Client: What chemical problem does this site on the Helicobacter STAS domain-containing protein pose?

Consultant: It mixes oily methionines and leucines with charged and polar side chains. A binder has to cover the former without stranding the latter away from water or a partner.

Client: Here is the target: MKLEAQLLEDNQIKITCTGKYKPQRDRMEFKNFFCSTLTQYPQSKSVVVSFEQPNIDMNILGLLLKFIKIDSYEIHLLVLHYSCFRMLEDLYLLEKFNVKYQKVSV

And the starting minibinder: SKSVEEIVKIFDRFLEELKERLVEALKKKGKDPEEIEKEVIQEAIIEFEDFVEENEAEIEPDEDLYDEALFEKIRAARRFYEEKLEELREEEEA

Here is the predicted structure of the unmutated complex.
């Protein structure tokens, strides 16, 4: 899994997750990258996370929920697969993560 | 180390607590049952992540079974809640 971060013009952090997710390798890497990125931009409390993967690991969802609930972050998910959007809907997380589905056909 | 079976069993325990919270929420007036369900599901996901973080070195996940089994448990808890709501609506109509 490839992770990139940038600070957007409105002081919003954008994290992009591309490639295949493998829990044994990538779960801790995502956590470390996410936390390190937030530490690097301490004045920002708004994060957009773009997931290319068709599913999001339950542990990643739990981590993000903790930042919302405990640290008062505003988190937005941009998902590229409808299956990922449906999974988040099934978990009642669409509103919590301000989820947007970006269709790649048009 | 913890097997995938043990992990799923621990998550099952969190979800049984979720079911109890949902039933109790249905008894409370002035509460939105859907909002309660959302909050309890979110708490279960957080508690599971806390468990995984505390036990990370001991976990041997099977990626396909691990994720699929956990999501299926949440779907089952939602189905249980919806059935309970329908039972209560039928009782009120009788």
């Amino acid at each position: 899994m490839k992770l990139e971060a940038q600070l957007l013009e409105d002081n919003q952090i954008k994290i992009t997750c591309t490639g295949k997710y493998k829990p044994q390798r990538d779960r801790m890497e995502f956590k470390n990258f996410f936390c390190s990125t937030l530490t690097q931009y301490p004045q920002s409390k708004s994060v957009v996370v773009s997931f290319e993967q068709p599913n999001i690991d339950m542990n990643i969802l739990g981590l993000l929920l903790k930042f919302i609930k405990i640290d008062s972050y505003e988190i937005h998910l941009l998902v590229l697969h409808y299956s990922c959007f449906r999974m988040l809907e099934d978990l009642y997380l669409l509103e919590k993560f301000n989820v947007k589905y970006q269709k790649v056909s048009v | 180390s913890k097997s995938v079976e043990e992990i799923v069993k621990i998550f099952d325990r969190f979800l049984e607590e979720l079911k109890e919270r949902l039933v109790e929420a249905l008894k409370k007036k002035g509460k939105d049952p859907e909002e309660i369900e959302k909050e309890v599901i979110q708490e279960a996901i957080i508690e599971f992540e806390d468990f995984v973080e505390e036990n990370e070195a001991e976990i041997e996940p099977d990626e396909d079974l691990y994720d699929e089994a956990l999501f299926e448990k949440i779907r089952a808890a939602r189905r249980f809640y919806e059935e309970k709501l329908e039972e209560l609506r039928e009782e009120e109509e009788a």

How do they meet?

Consultant: Every structure and binding effect we discuss is computed, not measured at the bench. The binder's second helix lies along target M58, G62, L65 and K66, while its third reaches target M87, D90 and L91. This design is our baseline until a variant improves on it; otherwise, replacements are discarded.

Client: After K to R at position 38, E to D at 49 and Y to F at 66, does the binder bind more or less avidly?

Consultant: Less avidly, the prediction suggests. R38 still rests on target Y92, while F66 gives up a marginal contact. The shorter D49 pairs with target K31 and K66 but no longer reaches L63. Binder V52 and I74 also lose contacts, so poorer packing may outweigh the added salt bridge.

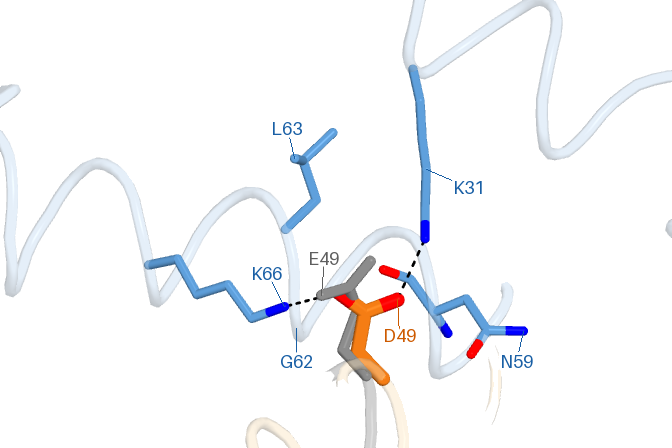
E to D at position 49 near target K31, N59, L63 and K66, with the old side chain gray, the new orange and the target's residues blue. Each close-up shows one of several predicted models, with close polar atoms joined by dashes; the discussion ignores those that don't recur across predictions.

Client: Is the variant with E to L at position 56 predicted to bind more strongly?

Consultant: No, it appears to bind far more weakly. E56, on the second helix, lies against target M28, and with leucine the binder has no reliable placement. Leucine ought to suit a methionine neighbour, so that contact doesn't explain the loss.

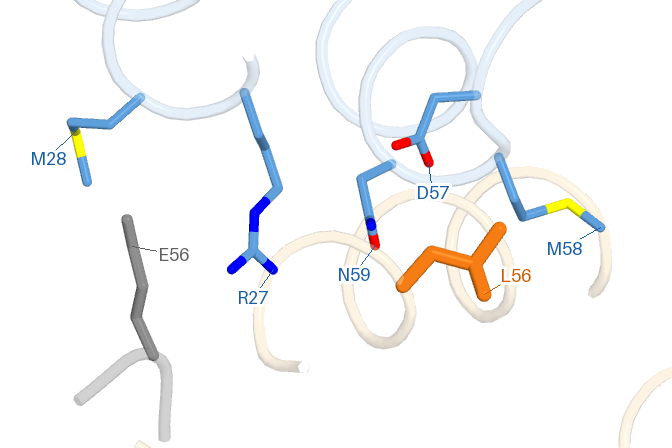
E to L at position 56, overlaid on the baseline pose near target R27 and M28.

Client: Is I to L at position 41, with E to Y at 43 and E to R at 63, an upgrade?

Consultant: No, a large predicted downgrade, with no trustworthy arrangement of the complex. In the baseline, I41 meets target Y92, E43 grazes target K69, and loop residue E63 touches target P23. Arginine might be repelled by the nearby target R27, but no replacement is tested alone.

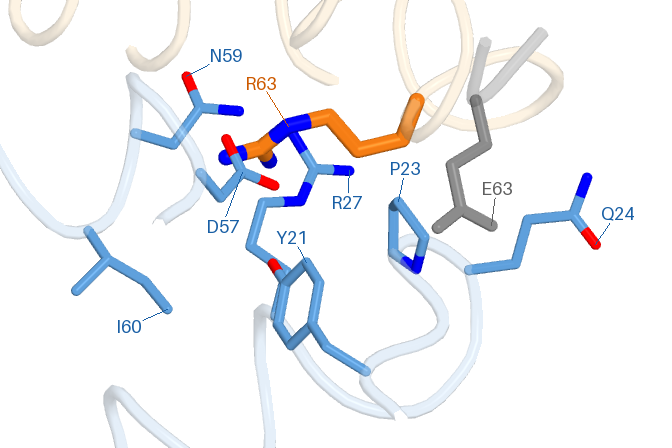
E to R at position 63, overlaid on the baseline pose near target P23, Q24 and R27.

Client: What happens to binding after I to V at position 46, D to N at 50, Y to A at 66 and E to L at 82?

Consultant: It is predicted to weaken, and the binder's placement becomes uncertain. Binder Y66 and E82 only skim the target, whereas I46 lies on target L65 and K66, and D50 pairs with that lysine. Trimming one and neutralizing the other plausibly loosens this patch.

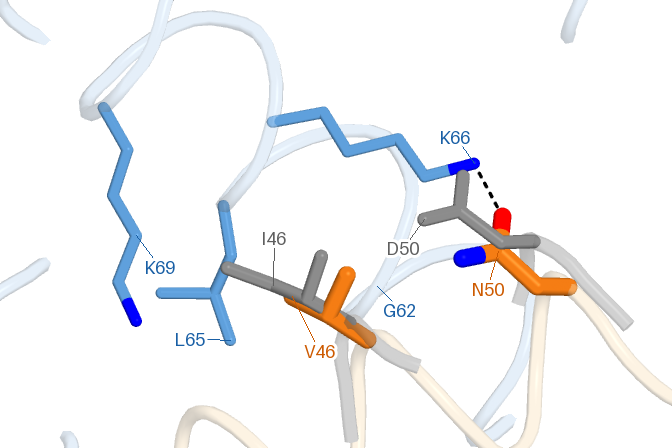
I to V at position 46 and D to N at 50, near target L65 and K66.

Client: Is F to N at position 71 predicted to strengthen binding?

Consultant: No, it appears to weaken it. From the third helix, F71 covers target M58, M87 and L91, while asparagine only brushes M58. A small polar amide is probably a poor cover for this greasy patch.

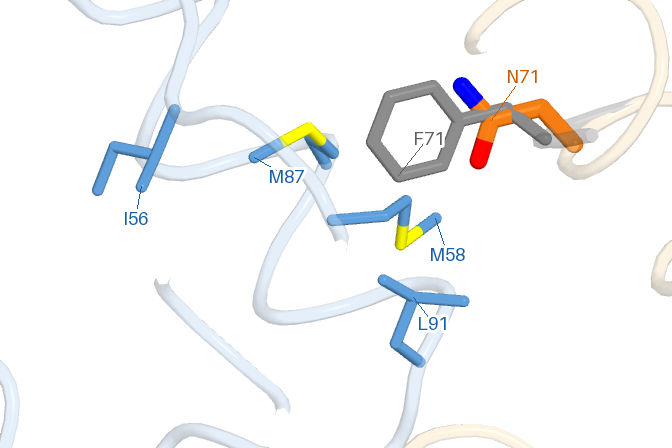
F to N at position 71, near target M58, M87 and L91.

Client: Is E to Y at position 49, with F to M at 71 and R to K at 78, an upgrade?

Consultant: Yes, a predicted upgrade, and all three enter the baseline. Y49 trades a salt bridge to target K66 for packing against it, and still covers target N59, G62 and L63. Glycine's lack of a side chain may leave room for the ring. M71 keeps the oily contacts. K78 loses a salt bridge to target D90 and a hydrogen bond to target Y92, but still bonds to D90's backbone. The credit can't be divided.

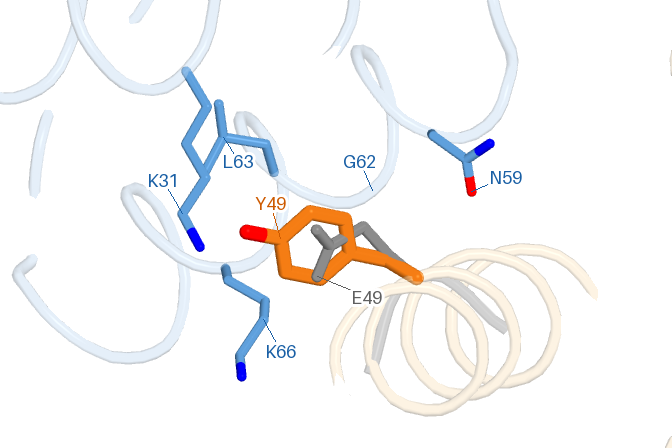
E to Y at position 49, near target N59, G62, L63 and K66.

Client: After I to N at position 46, F to M at 48 and D to G at 67, is binding more or less avid?

Consultant: Less avid, as modelled. N46 largely lets go of target L65 and K66, and M48 loses a faint touch on target N59. G67 removes a negative charge beside target D57, but lost packing and glycine's poor helix-forming tendency may cost more.

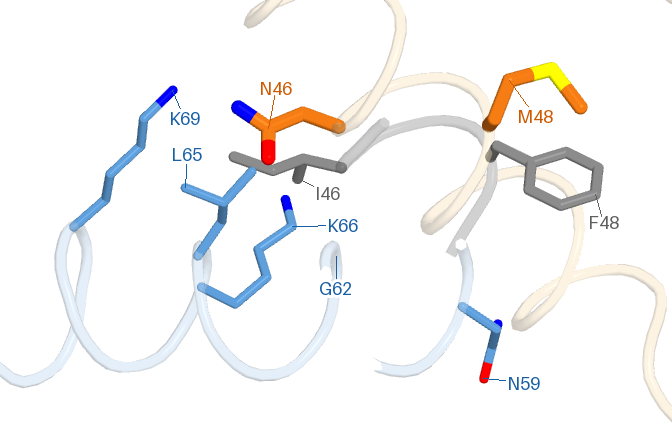
I to N at position 46 and F to M at 48, near target N59, L65 and K66.

Client: Is the variant with F to Y at position 11 and I to V at both 41 and 46 expected to bind more strongly?

Consultant: No, it is expected to bind more weakly. Position 11, on the first helix, has no lasting target contact either way. V41 keeps target L91 and Y92, and V46 keeps target L65 and K66. The contacts don't explain it, though valines may fill the space less snugly.

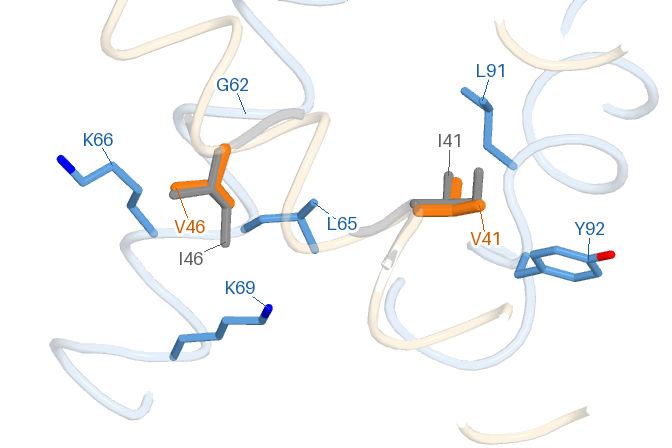
I to V at positions 41 and 46, near target L65, K66, L91 and Y92.

Client: Is K to M at position 2, with D to H at 67, E to A at 91 and A to N at 94, an upgrade?

Consultant: Yes, a computed upgrade, and the baseline takes all four. D67, on the third helix, sits near the like charge of target D57; H67 instead hydrogen-bonds to target N55 and nestles against it and M87. That is the likeliest cause, since the other positions make no stable target contact, but it isn't isolated.

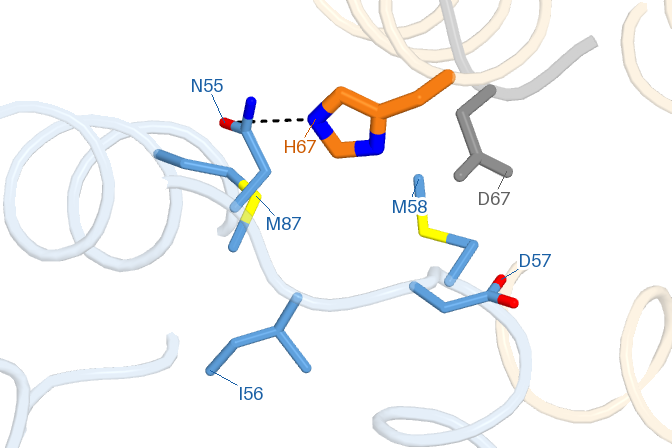
D to H at position 67, near target N55, D57 and M87.

Client: After Q to Y at position 42 and I to Q at both 45 and 46, does it bind more or less avidly?

Consultant: Far less avidly, by prediction, and no dependable complex emerges. In the baseline, Q42 touches target L65 and L93, I45 sits among target M58, L61, L65 and L91, and I46 adjoins it. Polar glutamines probably spoil this hydrophobic centre, though the bulky tyrosine may contribute.

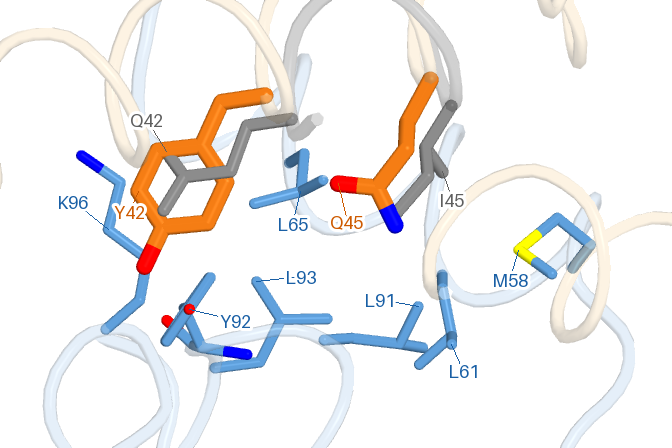
I to Q at position 45 and Q to Y at 42, overlaid on the baseline pose near target M58, L61, L65 and L93.

Client: Is E to L at position 82, on its own, predicted to strengthen binding?

Consultant: Yes, it appears to, so L82 joins the baseline. Neither side chain holds a target contact, so the interface offers no explanation; perhaps leucine steadies the third helix. The same replacement appears in an earlier losing variant, showing how a group can hide a useful change.

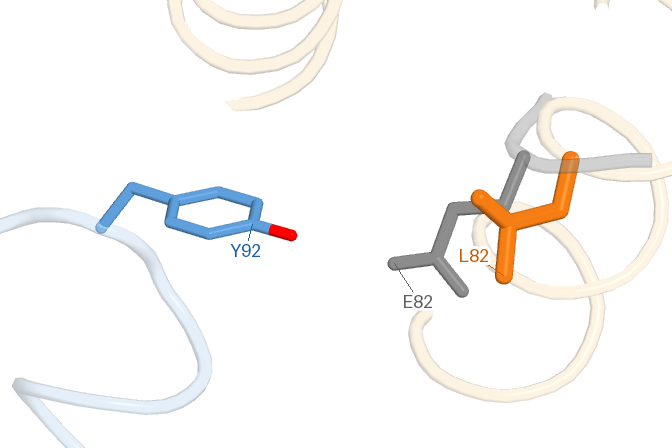
E to L at position 82, with target Y92.

Client: Is V to G at position 8, with F to H at 48 and E to D at 72, an upgrade?

Consultant: No, a modelled downgrade. In this baseline F48 leans on target M58 and N59, which the more polar histidine hardly reaches. Positions 8 and 72 lie off the interface, but glycine and aspartate may destabilize their helices.

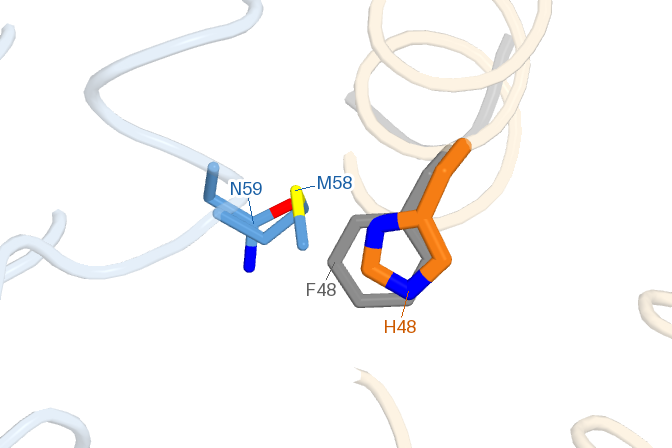
F to H at position 48, near target M58 and N59.

Client: How does binding fare after I to V at position 46, Y to F at 49, E to D at 53 and D to S at 62?

Consultant: It is predicted to be far weaker. V46 and F49 keep their partners, and loop position 62 stays out of contact. E53 pairs with target R27 and K31, whereas the shorter D53 reaches only K31. Binder I41 and V52 also lose contacts, and H67 its hydrogen bond, so several losses may add up.

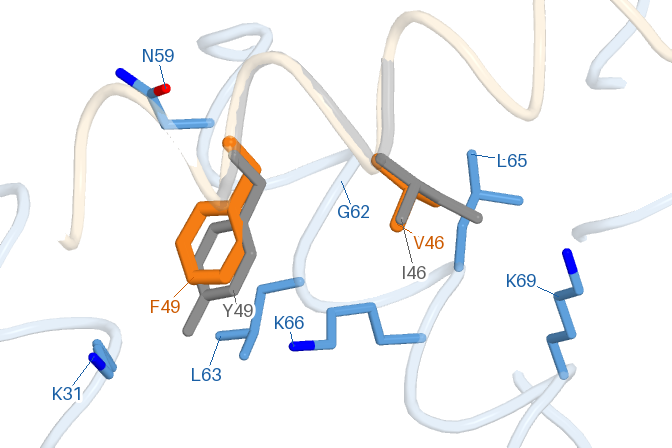
Y to F at position 49 and I to V at 46, near target N59, G62, L65 and K66.

Client: Is the variant with P to V at position 61, Y to A at 66 and H to Y at 67 predicted to bind more strongly?

Consultant: No, it appears to bind far more weakly. Y67 still lies against target N55 and M87 but lacks the hydrogen bond, and binder M71 slips off M87. New contacts, including binder K38 with target E95, don't compensate. Binder P61 and Y66 only graze the target, so any role they have may be in shaping the binder.

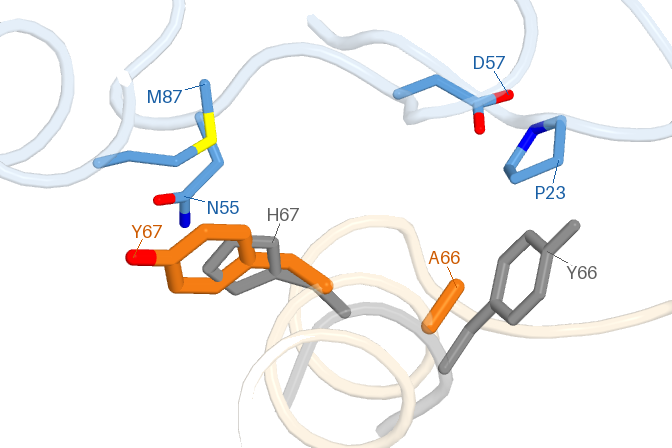
H to Y at position 67 and Y to A at 66, near target N55, D57 and M87.

Client: Is E to V at position 37, with I to V at 41 and E to D at 56, an upgrade?

Consultant: No, a predicted downgrade. V37 cannot make glutamate's hydrogen bond to target Y92, and V41 loses that ring too. D56 drops the salt bridge that E56 now makes with target R27. All three side chains are smaller, so reach may be the shared problem.

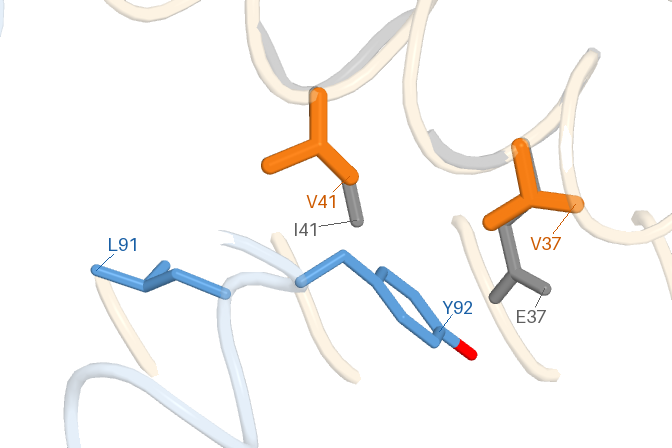
I to V at position 41 and E to V at 37, near target L91 and Y92.

Client: After S to T at position 3, does it bind more or less avidly?

Consultant: Apparently neither; predicted binding looks about the same, and the baseline keeps serine. Both are small hydroxyl-bearing residues, and neither engages the target from this loop.

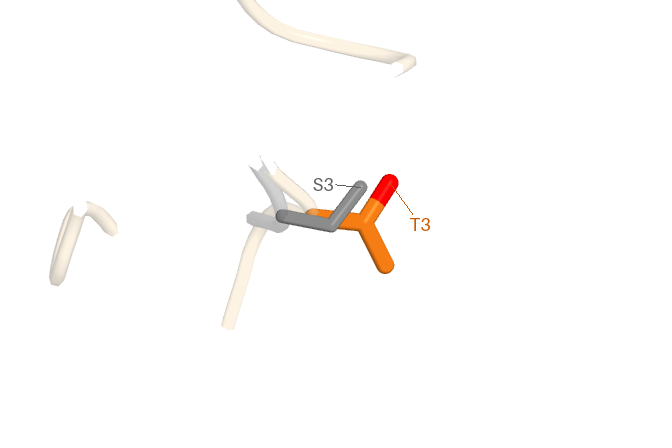
S to T at position 3, with no target residue close enough to draw.

Client: Is the variant with Y to A at position 49, V to F at 52 and I to K at 74 expected to bind more strongly?

Consultant: No, far more weakly by prediction, with no convincing placement. Alanine removes the ring over target G62, phenylalanine may crowd valine's spot against target R27 and N59, and lysine brings charge to where isoleucine meets target M58 and L91. Any of these could be responsible.

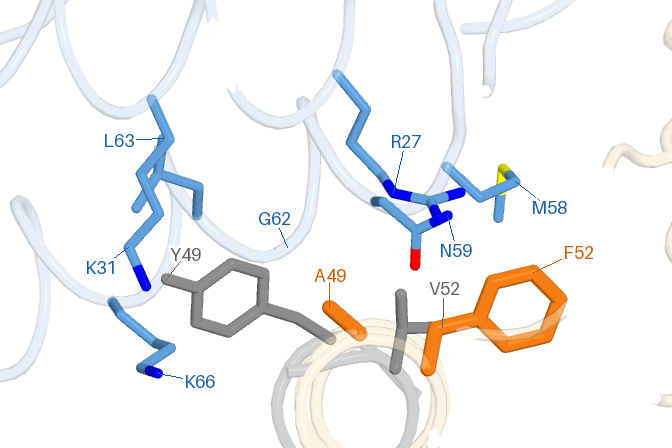
Y to A at position 49 and V to F at 52, near target R27, N59, G62 and K66.

Client: Is Q to E at position 42, with A to E at 57, P to V at 61 and M to L at 71, an upgrade?

Consultant: No, a computed downgrade. E42 gains a salt bridge to target K96 and V61 a backbone hydrogen bond to target Q24, while binder position 57 stays uninvolved. But L71 loses target M87, and H67 shifts from target N55 to M58. The new bonds apparently don't repay those disturbances.

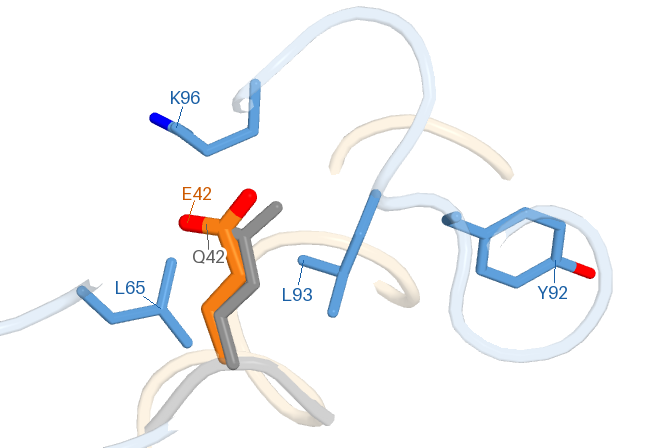
Q to E at position 42, near target L93 and K96.

Client: Which design is best overall?

Consultant: The one carrying M2, Y49, H67, M71, K78, L82, A91 and N94. It is predicted to bind far better than the start, with a confidently modelled interface.

Its sequence is: SMSVEEIVKIFDRFLEELKERLVEALKKKGKDPEEIEKEVIQEAIIEFYDFVEENEAEIEPDEDLYHEALMEKIRAAKRFYLEKLEELREAEEN

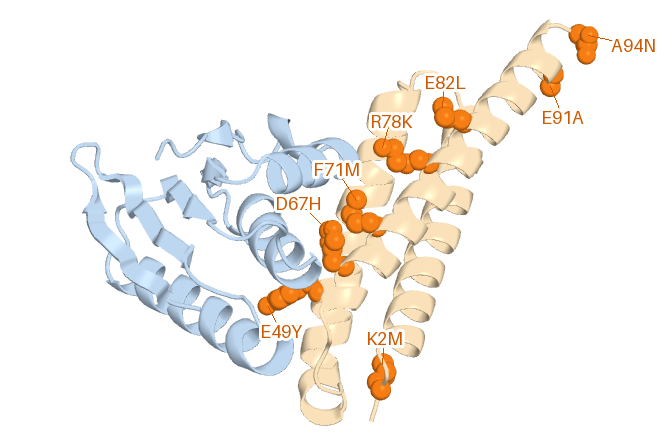
The whole final complex, with the target pale blue, the binder pale orange and side chains that differ from the start as orange spheres.

Client: So what does this target want from a binder?

Consultant: The predictions favor a hydrophobic centre: isoleucines at binder positions 41, 45, 46 and 74, F48, and methionine or phenylalanine at 71, together covering target M58, L61, L65, M87 and L91. Alongside, they favor tyrosine at 49 over target G62 and histidine at 67 bonding to target N55.

At the rim they favor long acidic side chains, with E53 and E56 facing the target's R27 and K31 patch, and E37 bonding to target Y92. Binder D50 pairs with target K66, K78 bonds to the backbone of target D90, and L82 seems to help indirectly.

They disfavor polar or smaller residues in the centre, shortened acids at the rim, leucine at 56 and glycine within helices. Most of those replacements come in groups, so the overall pattern is firmer than the verdict on any one position.